# Side-chain replacements in a minibinder against 30S ribosomal protein S3Ae

The binder covered a surface of 30S ribosomal protein S3Ae formed by two helical stretches and their adjoining loops. Nonpolar side chains lay along this surface among several charged ones, most of them basic.

Target sequence: MVKKLKGKTWYNLVAPKMFDSKVLGKTPAGDSDTIIGRTVEVSIINLLNNPSKYYLKFKFKGVKIEETKVITEFAGLVCLRDYISRMVRHGVRRIDTVQDLTTEDKKKVRVKTLTLISKRARKEVEVTMRKFIKDGIKERVESMKLDDFLSKLLDDSLKRELLTKGNKIYPIRAFEVIKIERLD

Starting design, a helical minibinder of 63 residues: SFWEEFLKKFSKKRIIAFFSAVAKDVKGDPELRKRLKEAVEEIKETGKPDYKKLAEIREEFQQ

Predicted starting complex, target first:
Amino acid sequence: MVKKLKGKTWYNLVAPKMFDSKVLGKTPAGDSDTIIGRTVEVSIINLLNNPSKYYLKFKFKGVKIEETKVITEFAGLVCLRDYISRMVRHGVRRIDTVQDLTTEDKKKVRVKTLTLISKRARKEVEVTMRKFIKDGIKERVESMKLDDFLSKLLDDSLKRELLTKGNKIYPIRAFEVIKIERLD
Amino acid sequence: SFWEEFLKKFSKKRIIAFFSAVAKDVKGDPELRKRLKEAVEEIKETGKPDYKKLAEIREEFQQ
Repeated sequence: MVKKLKGKTWYNLVAPKMFDSKVLGKTPAGDSDTIIGRTVEVSIINLLNNPSKYYLKFKFKGVKIEETKVITEFAGLVCLRDYISRMVRHGVRRIDTVQDLTTEDKKKVRVKTLTLISKRARKEVEVTMRKFIKDGIKERVESMKLDDFLSKLLDDSLKRELLTKGNKIYPIRAFEVIKIERLD
Repeated sequence: SFWEEFLKKFSKKRIIAFFSAVAKDVKGDPELRKRLKEAVEEIKETGKPDYKKLAEIREEFQQ
């Protein structure tokens, strides 16, 4: 039953094609122009039925209206704070990277990563690892469309590729992309 | 190789620092430690890293 609230109509928020255009939820609006720019945050479990990624939330922004559907675009990704806190335990060294990058399809993003190595690692190893991670993320983001990069993140091929090579530098205890922000 | 391409992205100073740190952590393999130290000294004397040689040494260390 569609509920009207003082002259408002209910609109379905629809995910991008890479998520099979799933309905993300409904929002009421009296003027369809007020829907553009609205965001919704969705747990990855509800989006992909993938419990192994329970710690990720996606943010989508309405960009276009088709009748009673709101077409959304990816606006951001964040890793749950509790998950990060559990990973960063005693005895590890945290290596963070933050980069503003542009994808092949000209989407501007800020990508934050977290890498954990033993606290016993020498500073020179930490510096070398940080550059490896930064370069690896930059190369992939700049050579791919945003949606393709997100798919690589979600199917673990990004993590697998970086760990395979990064372990040659020093054993990596964990790697995660902890935040992505759209800057455009 | 991974190491050869990767090391080209670093300055001479960073390569020396990295391999010097690796040499400090080598235990139970004096031949490998000697090779690492010799490779670092070669960079200091010639001013040019031998990326293939450094990559080979690093790959042997990891086995």

Nothing was measured at the bench; all structures and outcomes described here were computed. Each step was made on the best design so far and compared with it. Residues numbered above 100 belong to the target, and the rest to the binder.

## Helices 1 and 4 around target Lys168 and Ile169

In step 1, the Trp3→Leu replacement in helix 1 was predicted to help binding. Leucine lay against target Lys168 and Ile169, as tryptophan had, so the large indole was apparently unnecessary for reaching them. Elsewhere, Phe2 lost contact with Lys168 and Asp25 no longer rested against Arg122. These contacts did not explain the gain. Leu3 was carried forward.

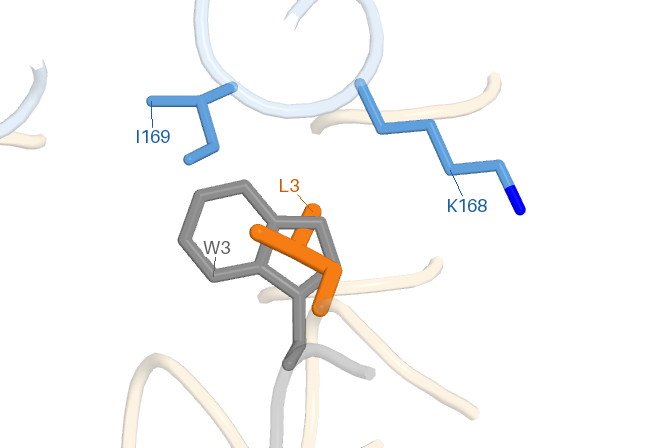
Trp3→Leu beside target Lys168 and Ile169, with the old side chain in gray, the new one in orange and target residues in blue. Dashes in these pictures mark polar contacts in a single prediction; the text counts only contacts that most of the models share.

In step 2, the computed effect of Arg58→Leu in helix 4 was to improve binding. Arginine had formed a hydrogen bond to the backbone of target Ile169, whereas leucine only grazed Lys168 and Ile169. Binder Phe6 also gained contact with Lys131. Removing a long, positively charged side chain near Lys168 may have been worth more than the hydrogen bond. Leu58 was kept.

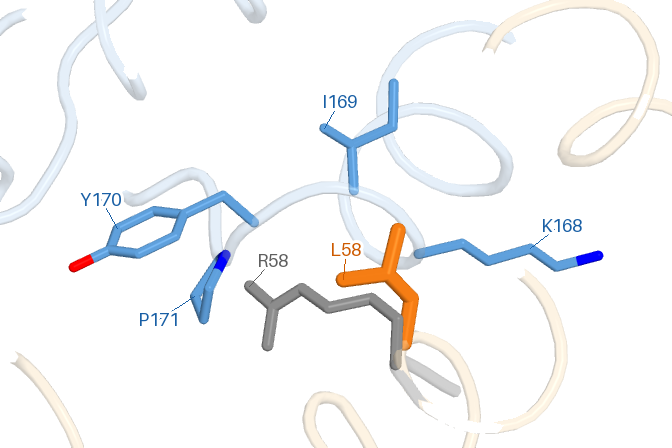
Arg58→Leu with target Lys168, Ile169, Tyr170 and Pro171.

Step 3 introduced Phe2→Tyr in helix 1, and the predicted verdict was a greatly impaired binder. Phenylalanine had touched target Phe132, Lys165 and Ile169; tyrosine stayed against Phe132 and Lys165 but lost Ile169. Its hydroxyl, costly to bury without a partner, may have shifted the ring within this largely nonpolar patch. Phe2 was retained.

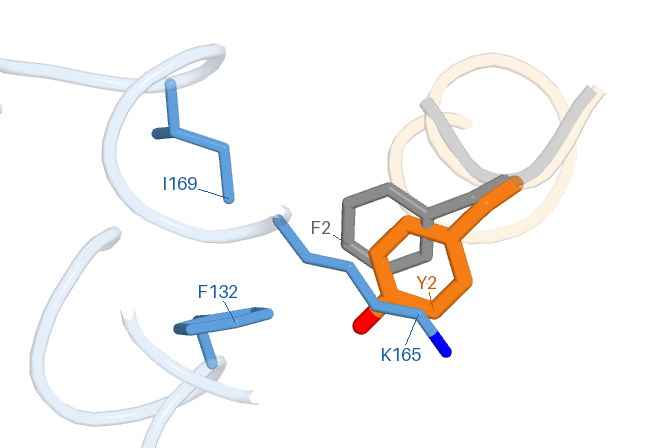
Phe2→Tyr with target Phe132, Lys165 and Ile169.

In step 4, the Gln62→Phe replacement in helix 4 was predicted to hurt binding severely. Glutamine had lain against target Asn167, Lys168 and Pro171. The ring kept Lys168 and Pro171 but lost Asn167, while Leu3 picked up contact with Ile169. A bulky side chain unable to form hydrogen bonds probably suited this end of the target helix poorly, and it was discarded.

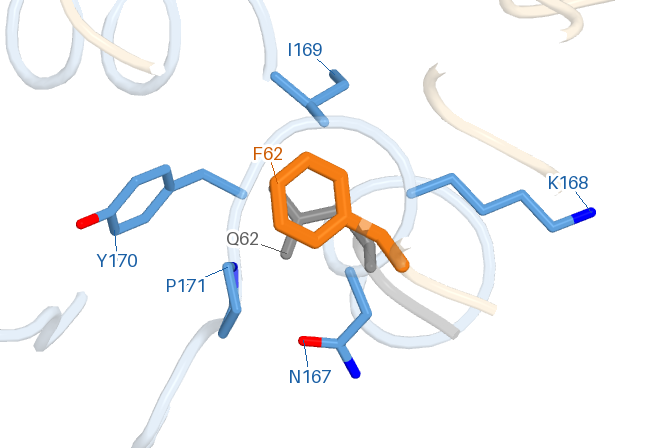
Gln62→Phe beside the target segment from Asn167 to Pro171.

## Helix 2 and the surface around target Arg122 and Val125

In step 5, the modelled effect of Phe18→Leu in helix 2 was to reduce binding sharply. Phe18 had spanned both helical stretches of the target, touching Val125 and Thr128 on one and Ile169 on the other. The variant could not be placed reliably on the target, so its contacts were unknown. Leucine may have been too short to bridge the gap, and it was not adopted.

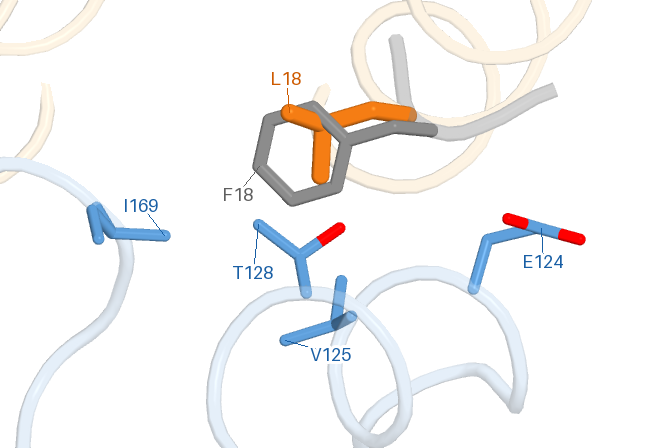
Phe18→Leu with target Glu124, Val125, Thr128 and Ile169.

Step 6 made Phe18→Met, and the computed verdict was a much weaker binder. No dependable binding arrangement emerged to show whether methionine reached Val125, Thr128 or Ile169. Together with the leucine result, this suggested that hydrophobicity alone was insufficient and that the broad, rigid ring mattered. Phe18 stayed.

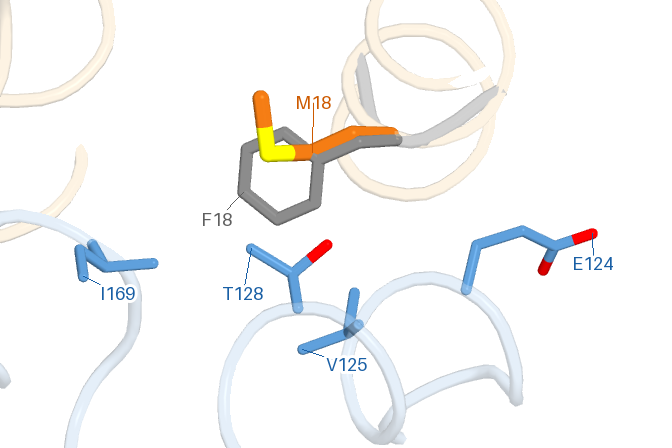
Phe18→Met, laid onto the earlier design's pose, with target Glu124, Val125, Thr128 and Ile169.

In step 7, the Phe10→Gln/Asp25→Trp pair was predicted to hurt binding badly. Phe10, in a binder loop, had rested against target Thr128 and Lys131, and Asp25 in helix 2 had formed a hydrogen bond with Tyr170. The variant's position on the target was uncertain. Lost nonpolar cover at position 10, a bulky ring in place of the carboxylate at position 25, or both could have been responsible. Neither replacement was kept.

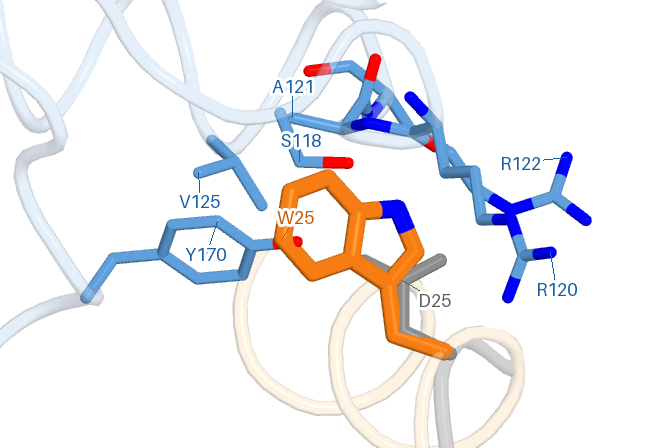
Asp25→Trp, laid onto the earlier design's pose, near target Arg120, Arg122, Val125 and Tyr170.

In step 8, Lys24→Glu in helix 2 did essentially nothing to predicted binding. Lysine had leaned against target Arg122, bringing like charges close, and glutamate kept the contact without that repulsion. No salt bridge appeared, however, and water may have screened the charges enough to make their sign unimportant. The best design so far retained Lys24.

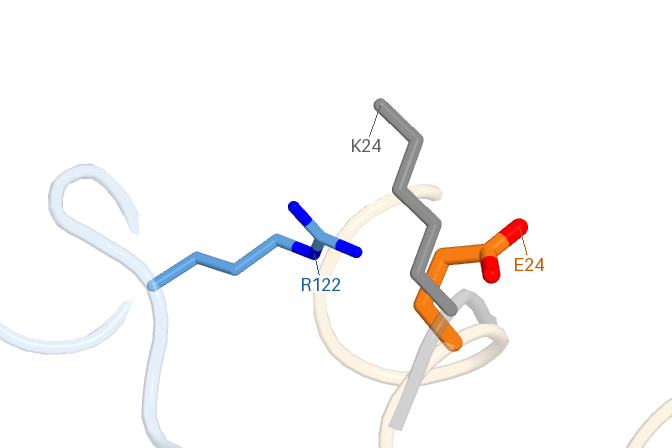
Lys24→Glu beside target Arg122.

Step 9 introduced Asp25→Phe, and the predicted verdict was a severely impaired binder. Phenylalanine could not reproduce the aspartate's hydrogen bond to target Tyr170, and the modelled complex was too uncertain to assign new contacts. The result suggested that a small acidic side chain suited this arginine-rich region better than a large ring, which was also consistent with step 7. Asp25 remained.

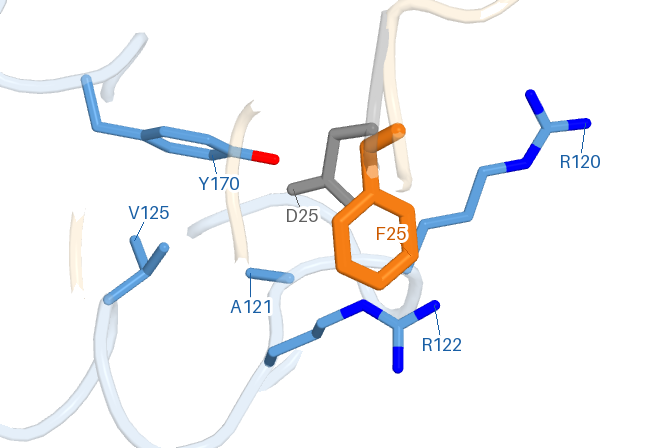
Asp25→Phe, laid onto the earlier design's pose, near target Arg120, Arg122, Val125 and Tyr170.

## Helix 1 over target Thr128 and Phe132

In step 10, the Phe6→His replacement was expected to hurt binding greatly. Phe6 had sat among target Thr128, Lys131, Phe132 and Ile169, whereas the histidine variant had no well-defined placement. The smaller, more polar imidazole was probably a poor match for the hydrocarbon portions of those side chains. It was dropped.

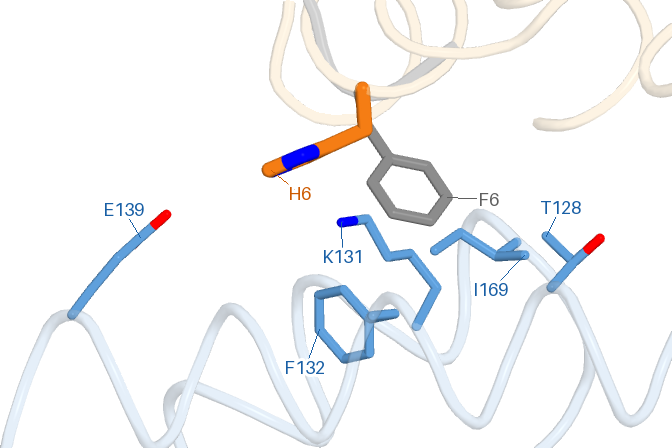
Phe6→His, laid onto the earlier design's pose, with target Thr128, Lys131, Phe132 and Ile169.

In step 11, the computed effect of Phe6→Tyr/Lys9→Tyr was to reduce binding steeply. The pair added a hydroxyl to the ring lying against target Phe132 and Ile169, and removed the charge with which Lys9 had formed a salt bridge to Asp135. No trustworthy new contacts could be assigned. Either change could have been costly, and both were discarded.

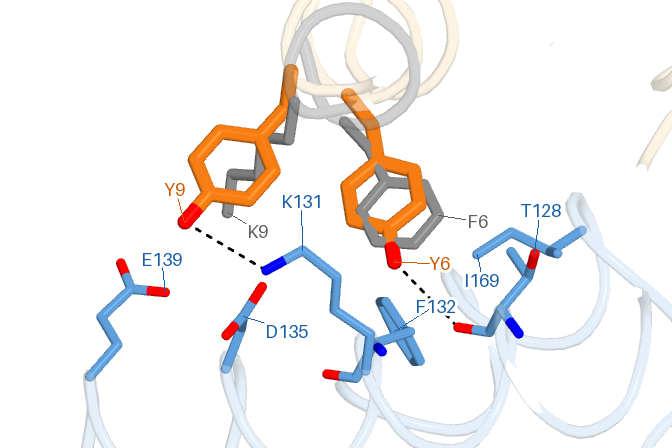
Phe6→Tyr/Lys9→Tyr with target Thr128, Lys131, Phe132, Asp135, Glu139 and Ile169.

## Side chains surrounding target Asn167 to Pro171

Step 12 combined Lys12→Asp/Gln62→Asn, and the predicted verdict was an improved binder. Position 12, in helix 2, had no persistent target contact before or after. Gln62 had rested against Asn167, Lys168 and Pro171, whereas the shorter asparagine touched Asn167 and formed hydrogen bonds to the backbone of Lys168 and Ile169. Nearby, Leu58 settled against Ile169 and Phe61 against Tyr170. Closer seating of helix 4 was a plausible explanation, although a contribution from the charge reversal at position 12 could not be excluded. Both replacements were carried forward.

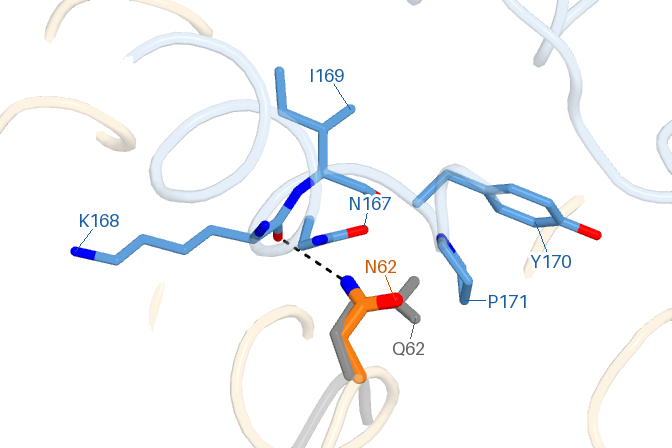
Gln62→Asn beside the target segment from Asn167 to Pro171.

In step 13, the Phe61→Trp replacement in helix 4 was predicted to hurt binding. Tryptophan kept the contact with target Tyr170 and extended to Pro171, but Leu58 came away from Ile169 and Asn62 lost its hydrogen bond to that residue's backbone. The larger ring seemed to gain its reach at its neighbours' expense. Phe61 was retained.

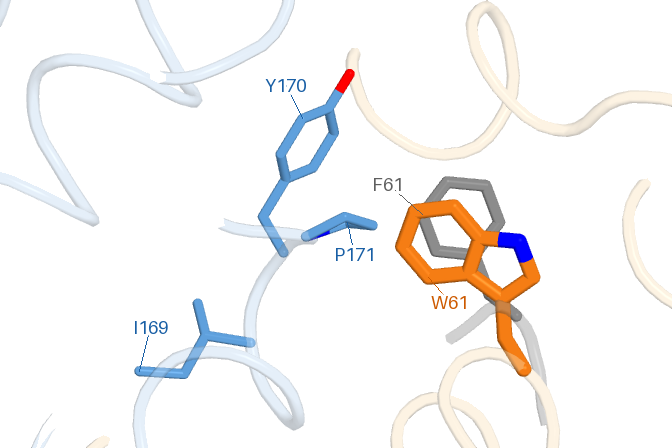
Phe61→Trp with target Ile169, Tyr170 and Pro171.

In step 14, Phe2→Tyr was made on the updated design, and its modelled effect was to reduce binding sharply. As in step 3, the ring kept target Phe132 and Lys165 but lost Ile169. This time Leu3 also parted from Lys168, and Phe61 from Tyr170. The same outcome in both backgrounds strengthened the inference that the site accommodated a hydroxyl poorly. Phe2 stayed.

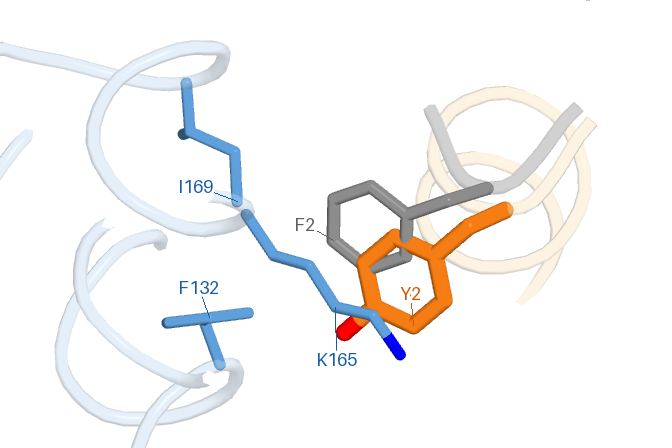
Phe2→Tyr beside target Phe132, Lys165 and Ile169.

Step 15 introduced Leu58→Met, and the computed verdict was a greatly impaired binder. Methionine touched target Ile169 as leucine had, while Asp25 lost its hydrogen bond to Tyr170. The local contacts did not explain so large an effect. Compact, branched leucine may have fitted better than a longer, flexible chain, whether methionine or the original arginine. Leu58 remained.

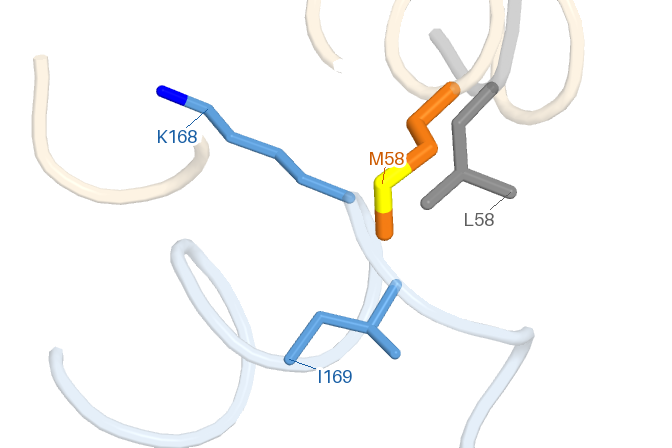
Leu58→Met with target Lys168 and Ile169.

In step 16, the Phe18→Tyr/Lys27→Gln pair was predicted to hurt binding severely. Tyrosine kept the contacts with target Val125, Thr128 and Ile169 and added a hydrogen bond to the Ile169 backbone. Gln27, in a binder loop, only brushed Arg120, where lysine had placed a like charge. Binder Glu59 also formed a salt bridge with Lys168.

Against these apparent gains, Phe2 and Leu58 lost Ile169, and Phe61 lost Tyr170. Making room for the hydroxyl may have disturbed the surrounding nonpolar contacts, but neither replacement was tested alone. The pair was not kept.

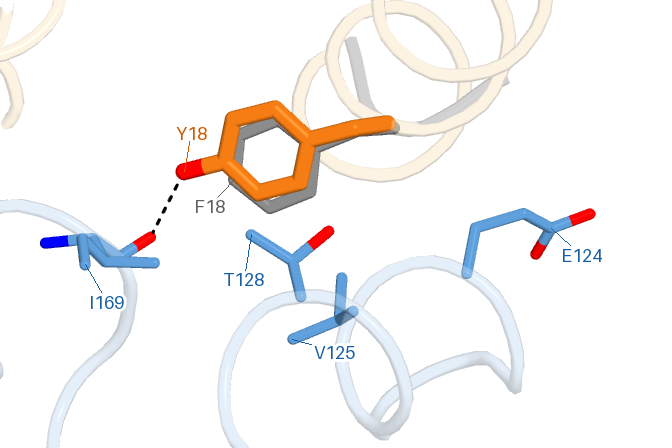
Phe18→Tyr with target Glu124, Val125, Thr128 and Ile169.

In step 17, the computed effect of Asn62→Ala was to reduce binding greatly. Alanine touched target Lys168 but gave up the Asn167 contact and the hydrogen bonds to the backbone of Lys168 and Ile169. Leu58 also lost Ile169, and a new salt bridge from Glu59 to Lys168 did not compensate. This single replacement supported a role for the short amide in anchoring helix 4, and Asn62 was retained.

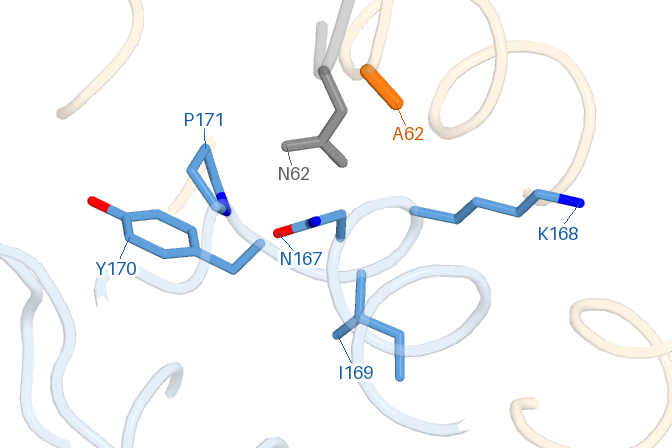
Asn62→Ala beside the target segment from Asn167 to Pro171.

## The interface as a whole

The best design overall came from step 12 and carried Trp3→Leu/Lys12→Asp/Arg58→Leu/Gln62→Asn. It was predicted to bind far better than the starting design, and its interface was modelled with confidence.

Final sequence: SFLEEFLKKFSDKRIIAFFSAVAKDVKGDPELRKRLKEAVEEIKETGKPDYKKLAEILEEFNQ

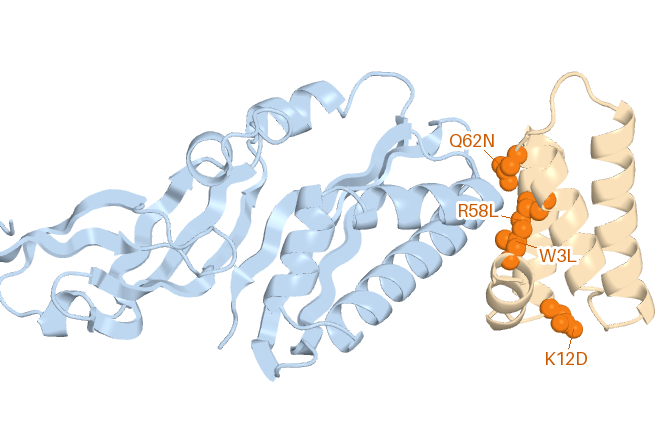
The whole final complex, with the target in pale blue, the binder in pale orange and side chains that differ from the start as orange spheres.

The predictions favored a nonpolar core around target Ile169, with phenylalanine at binder positions 2, 6 and 18 together covering Val125, Thr128 and Phe132 as well. Beside this core they preferred leucine at positions 3 and 58, and phenylalanine at 61 against Tyr170. They also favored short polar side chains with specific partners: asparagine at 62 for the backbone of Lys168 and Ile169, and aspartate at 25 for Tyr170. Lys9 and Phe10 remained at the interface, but their individual importance was unresolved, as was that of Asp12 outside it. Position 24 accepted either lysine or glutamate.

The predictions disfavored polar groups on the core rings, aliphatic substitutes at position 18, methionine at 58, larger aromatic side chains at 25, 61 or 62, and removal of the amide at 62. An added contact or salt bridge was a poor trade when the fit around target Ile169 loosened.